Designing a nanobody against a Pseudomonas quinol monooxygenase

A phenylalanine lies on a strand of the target, offering its ring for packing and its backbone for hydrogen bonding. It is central to the site studied here, on a putative quinol monooxygenase from an unclassified Pseudomonas. All structures and outcomes below are computed predictions, and none has been tested in the laboratory.

Target sequence: MSNAVHLLATLHAHPGHGPTLEAALRQLVPASRAEAGCLQYELHQDRDTPERFYMLEIWRSAAALEHHRQTEHFLRFGREHGHLLANFKLTYHTPLA

Starting nanobody: QVQLQESGGGLVQAGGSLRLSCAASGSTFGSSGLGWYRQAPGKEREFVAGINFYRRTKYADSVKGRFTISRDNAKNTVYLQMNSLKPEDTAVYYCAVNRRFLDDDTEYPESEFQYWGQGTQVTVSS

Backbone model:
Amino acid sequence: MSNAVHLLATLHAHPGHGPTLEAALRQLVPASRAEAGCLQYELHQDRDTPERFYMLEIWRSAAALEHHRQTEHFLRFGREHGHLLANFKLTYHTPLA
Amino acid sequence: QVQLQESGGGLVQAGGSLRLSCAASGSTFGSSGLGWYRQAPGKEREFVAGINFYRRTKYADSVKGRFTISRDNAKNTVYLQMNSLKPEDTAVYYCAVNRRFLDDDTEYPESEFQYWGQGTQVTVSS
Repeated sequence: MSNAVHLLATLHAHPGHGPTLEAALRQLVPASRAEAGCLQYELHQDRDTPERFYMLEIWRSAAALEHHRQTEHFLRFGREHGHLLANFKLTYHTPLA
Repeated sequence: QVQLQESGGGLVQAGGSLRLSCAASGSTFGSSGLGWYRQAPGKEREFVAGINFYRRTKYADSVKGRFTISRDNAKNTVYLQMNSLKPEDTAVYYCAVNRRFLDDDTEYPESEFQYWGQGTQVTVSS
């Protein structure tokens, strides 16, 4: 438990491409949650900026997160939908409460 | 462990074009960040271009508008298209892999790359 990785992925679609990015991210969610190392994988949309999405992720370990980034569902998302992104940021964080 | 092999270097006249390729073996690029660096005689190795998994690119100011980095993960290959070549582009060009999954804010410092090719010589004659 102390080696779990908590991260927030912020994904911002190009103008007008929010619904397409949402649909692609929705497909990624069940496959990612099915991974044994996945403790949390929740898709959120920004309340004020419809093209901005957040993936709230907890992985059992750094190795579990690395495995996730080598899965076919992850790599397929990047190949087929990465062009929809105007911006992509990873924020690693520590749970305090 | 990934092994990298550059190709496509050579001698070209100023104003010409070359396309460098870098093929990986041993393992795939996957979601890794990829870069090209170059080293001219008597100078330190310098960043040329980088590309993340989502194909967001960064370029050194000296090559912007002339060079284009691209990646083909199915072929496990990264490319550098070099147009409008100048004598100051003469260098050994290296491809490099950063195993980290890179976001769009990531810088491309040399120290963050774990795997490097042997290099390919590009010589631009005036």

Numbering runs sequentially along each chain and follows no antibody scheme. The phenylalanine is target Phe88, in the strand from Ala86 to Leu90. Beside it are Leu85, in a loop, and a helical surface bearing Arg69, Phe74, Leu75, Phe77, Gly78 and Gly82.

The nanobody meets this site with all its binding loops. Ser31 of CDR1 bonds to the backbone of target Arg69. In CDR2, Phe53 and Tyr54 cover the helical surface while Arg56 reaches the strand. In CDR3, Phe101 lies between helix and strand, and Asp103, Asp104 and Asp105 follow the strand. Every edit is made in the nanobody, and each candidate is built on and compared with the current lead, initially the starting design.

1. Y54F/D104S lowers predicted affinity. Phe54 keeps the tyrosine's packing on target Phe77, Gly78, Gly82, Leu85 and Phe88. Ser104 still pairs backbone to backbone with target Phe88 and bonds to Asn87, but loses the aspartate's packing and further bond to the Phe88 backbone. Binder Asp105 also loses its salt bridge to target Lys89. A looser hold on the strand may be the cost, though neither edit is tested alone.

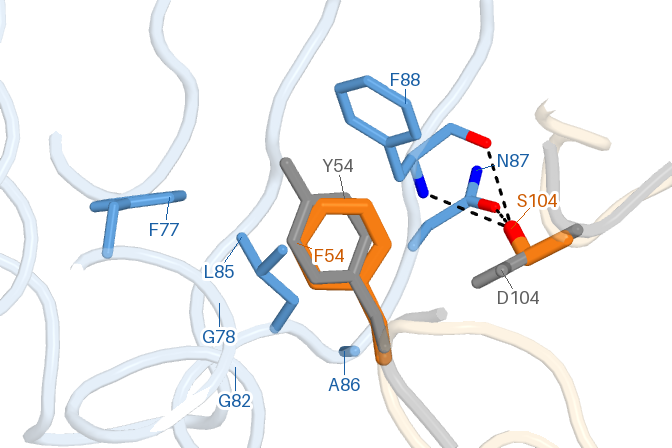
Y54F/D104S near target Phe77, Leu85, Asn87 and Phe88, with old side chains in gray, new ones in orange and target residues in blue. Throughout, dashed lines are the polar contacts of just the one model drawn; the text follows the consensus of the predictions, so the two can differ.

2. F101V/D104S/D105Y is a far poorer predicted binder. No reliable pose emerges, so only the old contacts can guide us. Binder Phe101 touches target Arg69, Phe74, Phe88 and Leu90, and valine may be too short to span them. Tyrosine at 105 also removes the charge facing target Lys89.

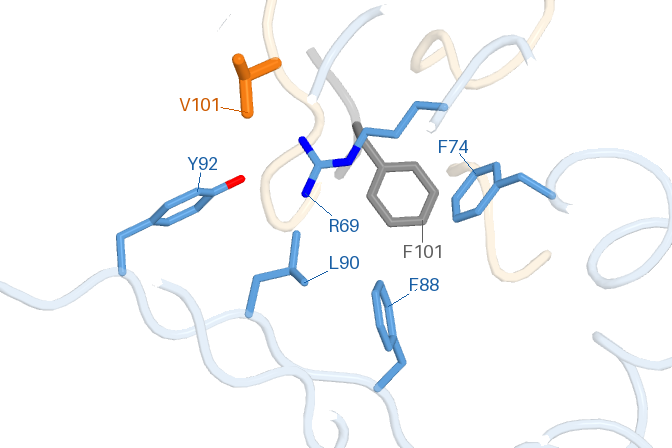
F101V laid onto the earlier pose, among target Arg69, Phe74, Phe88 and Leu90.

3. With R56Y/F101T/L102N, predicted affinity falls sharply, and the placement is again uncertain. In the current lead, Arg56 bonds to the backbone of target Ala86, and Leu102 only grazes Phe88. Threonine at 101 is a plausible culprit, since it offers a short, polar side chain to a largely hydrophobic patch.

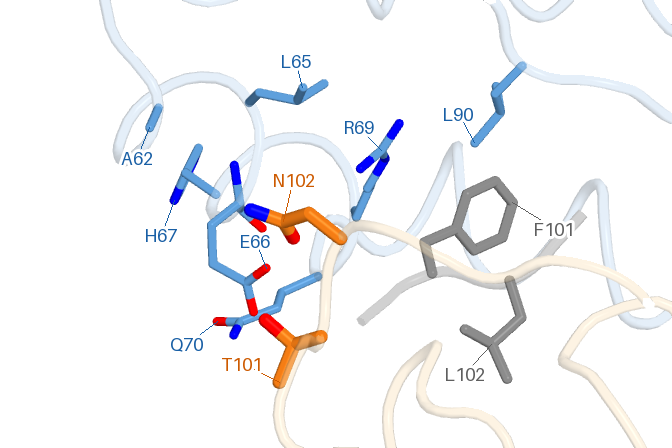
F101T/L102N laid onto the earlier pose, near target Glu66, Arg69 and Leu90.

4. The predicted effect of G30F/D103L/D105W is strongly negative, with no dependable complex to inspect. Binder Asp103 had lain along target Phe88, Lys89 and Leu90, bonding to the Leu90 backbone, which a leucine side chain cannot do. Tryptophan removes the charge at 105, and phenylalanine adds bulk where Gly30 had just brushed target Leu75. Any of these could contribute.

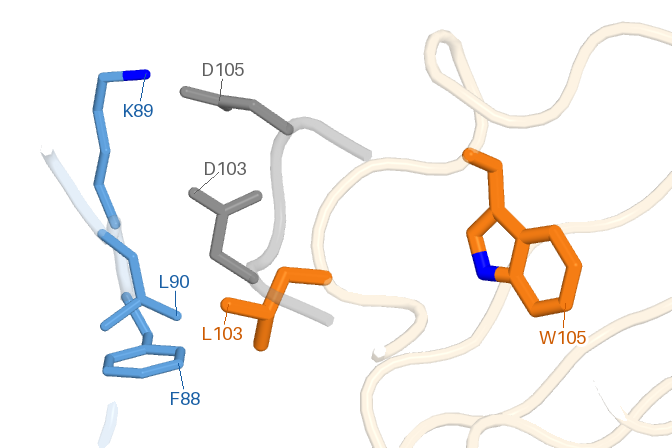
D103L/D105W laid onto the earlier pose, beside target Phe88, Lys89 and Leu90.

5. L102F/D103I/D104I gives much lower predicted affinity and no trustworthy pose. Binder Leu102 had little contact to lose, whereas the aspartates bonded to the backbone of target Leu90 and Phe88. Exposed backbone needs polar partners, so covering it with isoleucines probably leaves those groups unsatisfied.

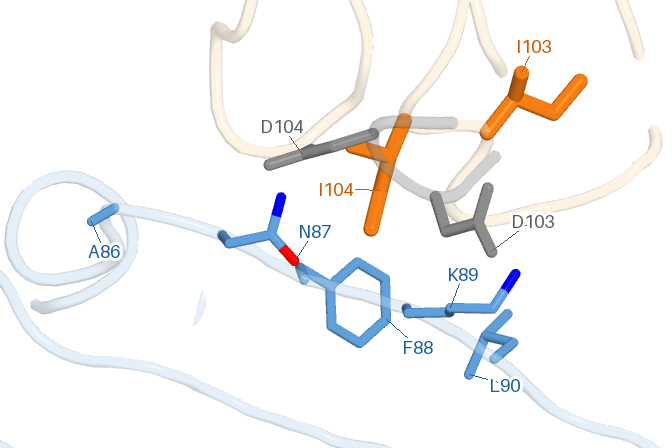
D103I/D104I laid onto the earlier pose, along target Ala86 to Leu90.

6. F53M/F101L is a better predicted binder and becomes the current lead. Met53 keeps the contacts with target Phe74 and Leu75 but lets go of Gly78. Leu101 reaches the same target residues as the phenylalanine did, and binder Asp104 gains a hydrogen bond to target Asn87. Flexible hydrophobic side chains may settle more easily than rings against this aromatic surface, although the credit cannot be divided between the edits.

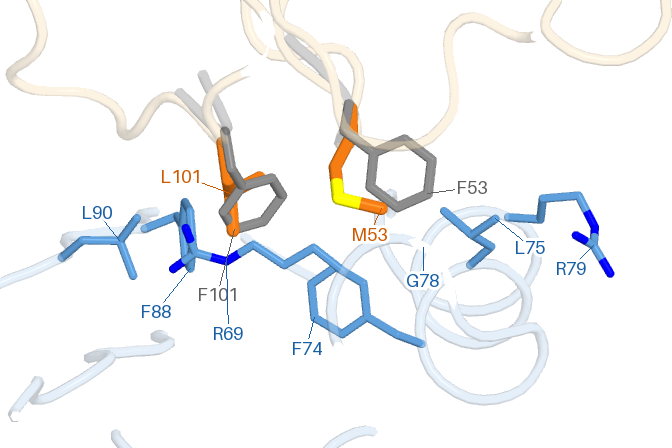
F53M/F101L against target Arg69, Phe74, Leu75, Phe88 and Leu90.

7. For G30T/Y54R/L101F, predicted affinity is lower. The nanobody adopts another pose, in which none of the edited residues holds a lasting contact. Since Phe101 fits in the starting design, suspicion falls more on Arg54, which brings a charge to the hydrophobic patch around target Phe77, Leu85 and Phe88.

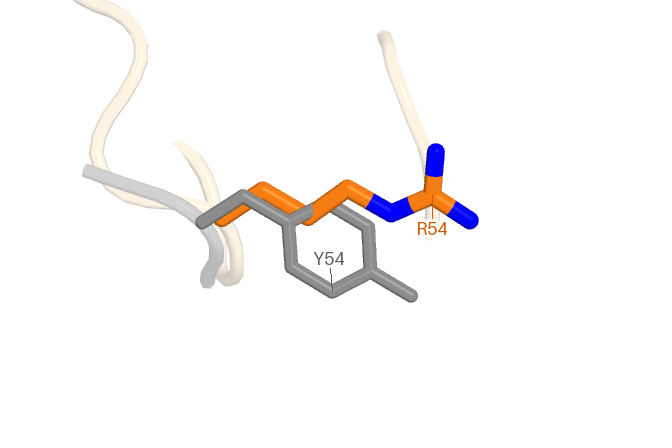
Y54R with the old binder laid onto the new pose, and no target residue near enough to draw.

8. G30L/D105E has a large negative predicted effect. Yet Leu30 now packs on target Leu75, and Glu105 keeps the Lys89 salt bridge while adding packing there and a bond to Asn87. Binder Thr28 and Ser31 gain packing on target Gln70 and Arg69, respectively, while Asp104 loses its bond to Asn87. These contacts do not explain the drop, a reminder that a busier interface need not be a better one.

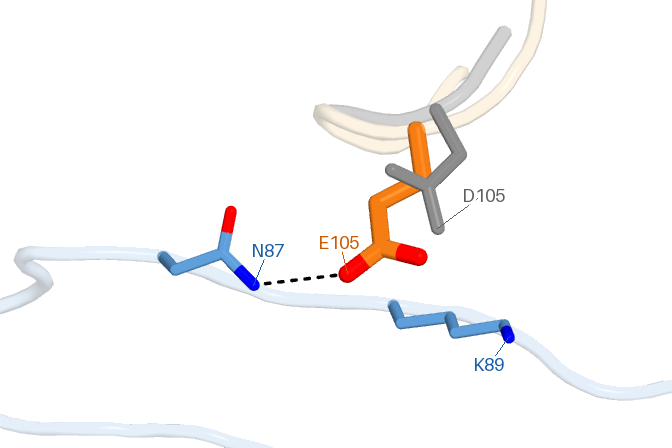
D105E beside target Asn87 and Lys89.

9. G30W/S31E/D103Q makes a much poorer predicted binder, which cannot be placed with confidence. The edits disturb the residues bonded to the backbone of target Arg69 and Leu90, namely binder Ser31 and Asp103. Longer side chains may not reproduce that close geometry, and tryptophan may crowd the space near target Leu75.

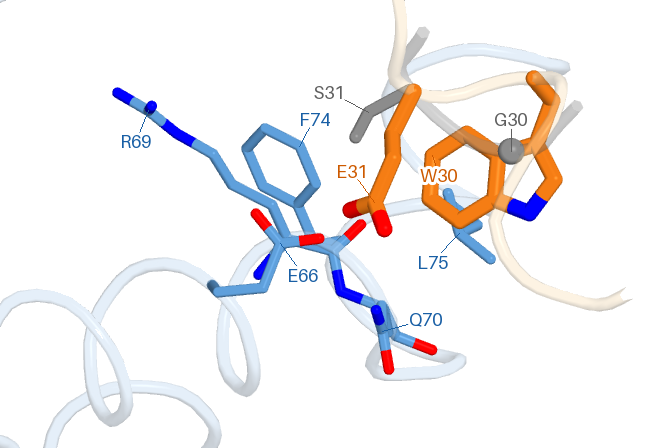
G30W/S31E laid onto the earlier pose, near target Arg69, Gln70 and Leu75.

10. Y54F/R56L/R99L raises predicted affinity, and all three edits pass into the current lead. Phe54 retains the tyrosine's packing, so the hydroxyl appears dispensable. Leu56 gives up the arginine's bonds to the backbone of target Leu85 and Ala86 and instead rests on Asn87 and Phe88, plausibly extending the hydrophobic contact. Position 99 only skims target Glu66 before and after, while binder Ser31 gains packing on Arg69.

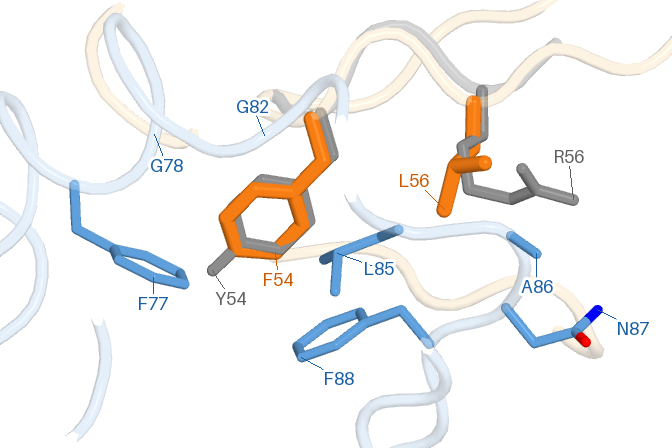
Y54F/R56L near target Phe77, Leu85, Asn87 and Phe88.

11. Predicted affinity is far lower with S31G/L101F/D103S. Gly31 loses the serine's bonds to target Arg69 and Gln70. Phe101 makes only glancing contact with Arg69 and Phe88, and Ser103 loses the bond to Leu90. Even the unedited binder Asp104 releases the backbone of target Phe88, which suggests that these contacts support one another.

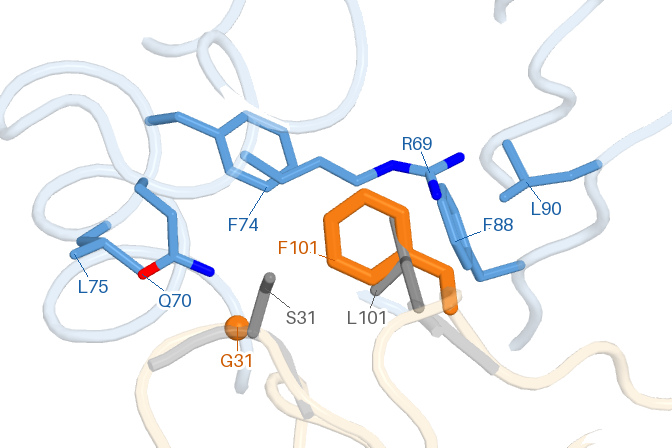
S31G/L101F near target Arg69, Gln70, Phe74 and Phe88.

12. The predicted effect of M53E/F54L is heavily negative, and no convincing pose is found. Glutamate puts a charge where methionine lay on target Phe74 and Leu75, and burying it would be costly. Leucine may also cover the surface around target Gly78 and Gly82 less well than a flat ring does.

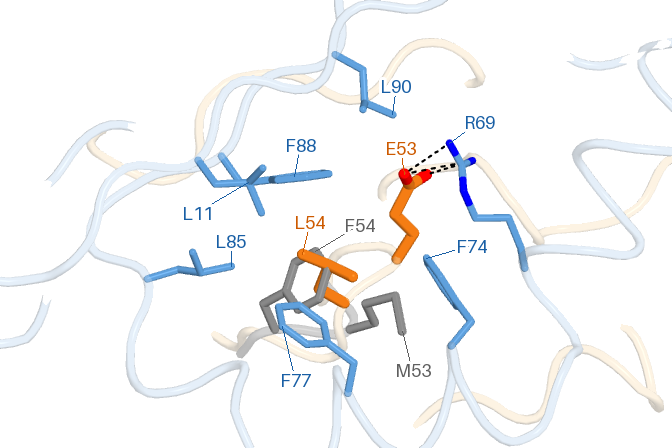
M53E/F54L laid onto the earlier pose, near target Phe74, Phe77, Leu85 and Phe88.

13. S31I/D103R/D105I is a far poorer predicted binder, with a different pose. Neither isoleucine keeps a stable contact, and Arg103 rests on target Asn87 instead of Phe88, Lys89 and Leu90. The likely problems are the lost bonds to the target backbone and the replacement of negative charge with positive near target Lys89.

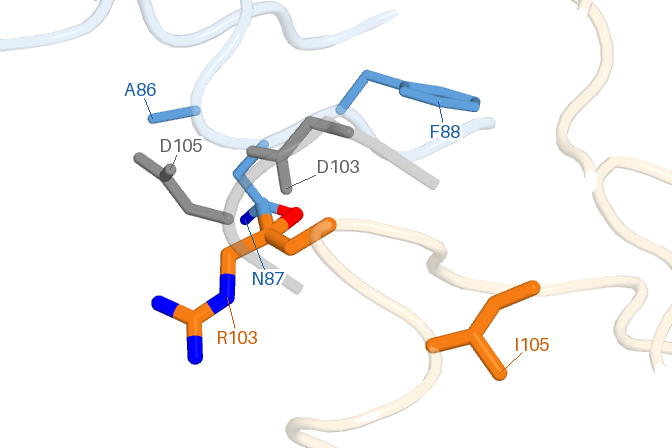
D103R/D105I with the old binder laid onto the new pose, near target Ala86, Asn87 and Phe88.

14. With F54R/R55S/L101H, predicted affinity drops steeply. The nanobody repositions, and the edited residues have no persistent target partners. Binder Arg55 was only a marginal contact, but Phe54 and Leu101 both packed on target Phe88 and its neighbors. Making both more polar probably undermines the hydrophobic center of the interface.

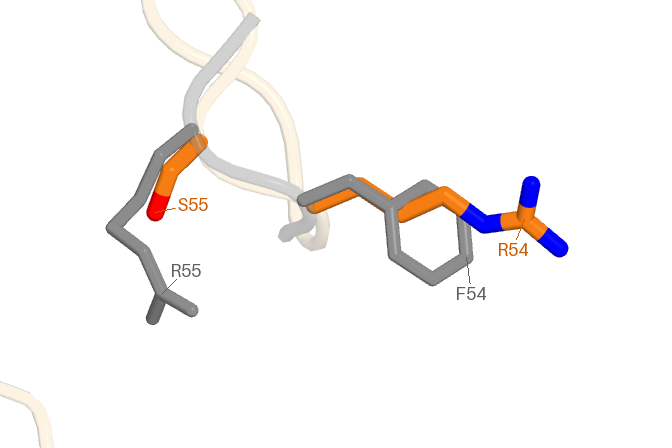
F54R/R55S with the old binder laid onto the new pose, and no target residue within drawing range.

15. N98S/D104S/E107P has a positive predicted effect and takes over as the current lead. Ser104 packs less than the aspartate but preserves its hydrogen bonds to target Asn87 and the Phe88 backbone. Binder Leu56 gains contact with target Ala86, and Asp105 trades its Lys89 salt bridge for a bond to Asn87. Positions 98 and 107 make no sustained contact, so any benefit is presumably indirect, perhaps through proline stiffening CDR3. Both Y54F and D104S, unfavorable together in candidate 1, are now carried forward, showing how much the surrounding sequence can matter.

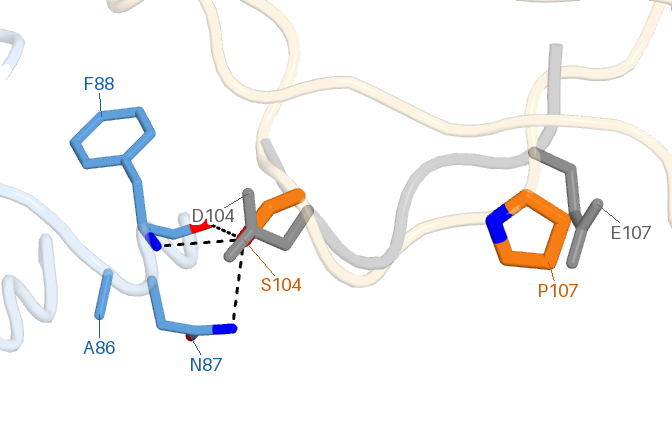
D104S/E107P, with target Ala86, Asn87 and Phe88.

16. G30S/N52F/D105T leaves predicted affinity much lower. The pose shifts: Phe52 loses the asparagine's light touch on target Phe88, Thr105 merely packs on Asn87, and Ser30 remains peripheral. Binder Ser31 bonds to target Glu66 instead of Arg69, Met53 leaves Leu75 for Phe88, and Phe54 leaves Gly82 for Phe74. The added ring at 52 may push CDR2 out of position, though this is not isolated.

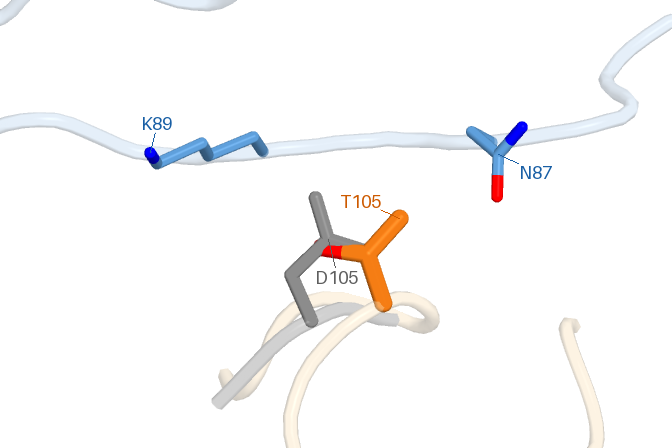
D105T beside target Asn87 and Lys89.

The best design is candidate 15, which carries F53M, Y54F, R56L, N98S, R99L, F101L, D104S and E107P. Its modelled interface is confident, and its predicted affinity is far higher than that of the starting nanobody.

Final nanobody: QVQLQESGGGLVQAGGSLRLSCAASGSTFGSSGLGWYRQAPGKEREFVAGINMFRLTKYADSVKGRFTISRDNAKNTVYLQMNSLKPEDTAVYYCAVSLRLLDSDTPYPESEFQYWGQGTQVTVSS

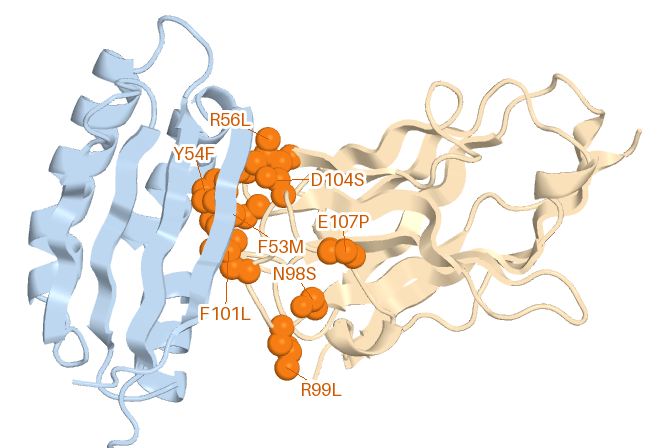
The whole final complex, with the target pale blue, the binder pale orange and side chains that differ from the start as orange spheres.

For this target, the predictions favor a hydrophobic center flanked by short polar residues. The center uses binder Met53 on target Phe74 and Leu75, an aromatic ring at 54 across Phe77, Gly78, Gly82, Leu85 and Phe88, Leu56 along Leu85 to Phe88, and Leu101 among Arg69, Phe74, Phe88 and Leu90. On the flanks, binder Ser31 bonds to the backbone of target Arg69, Asp103 to that of Leu90, and Ser104 to that of Phe88. Asp105 is favored beside target Asn87 and Lys89, although its salt bridge appears optional.

The predictions disfavor charge at 53 or 54, short or polar side chains at 101, and large hydrophobic ones at 103 to 105. Every candidate that replaces Gly30, Ser31, Asp103 or Asp105 is a poorer predicted binder, so these are best left alone. Because the edits always come in groups, each preference is an inference from the overall pattern.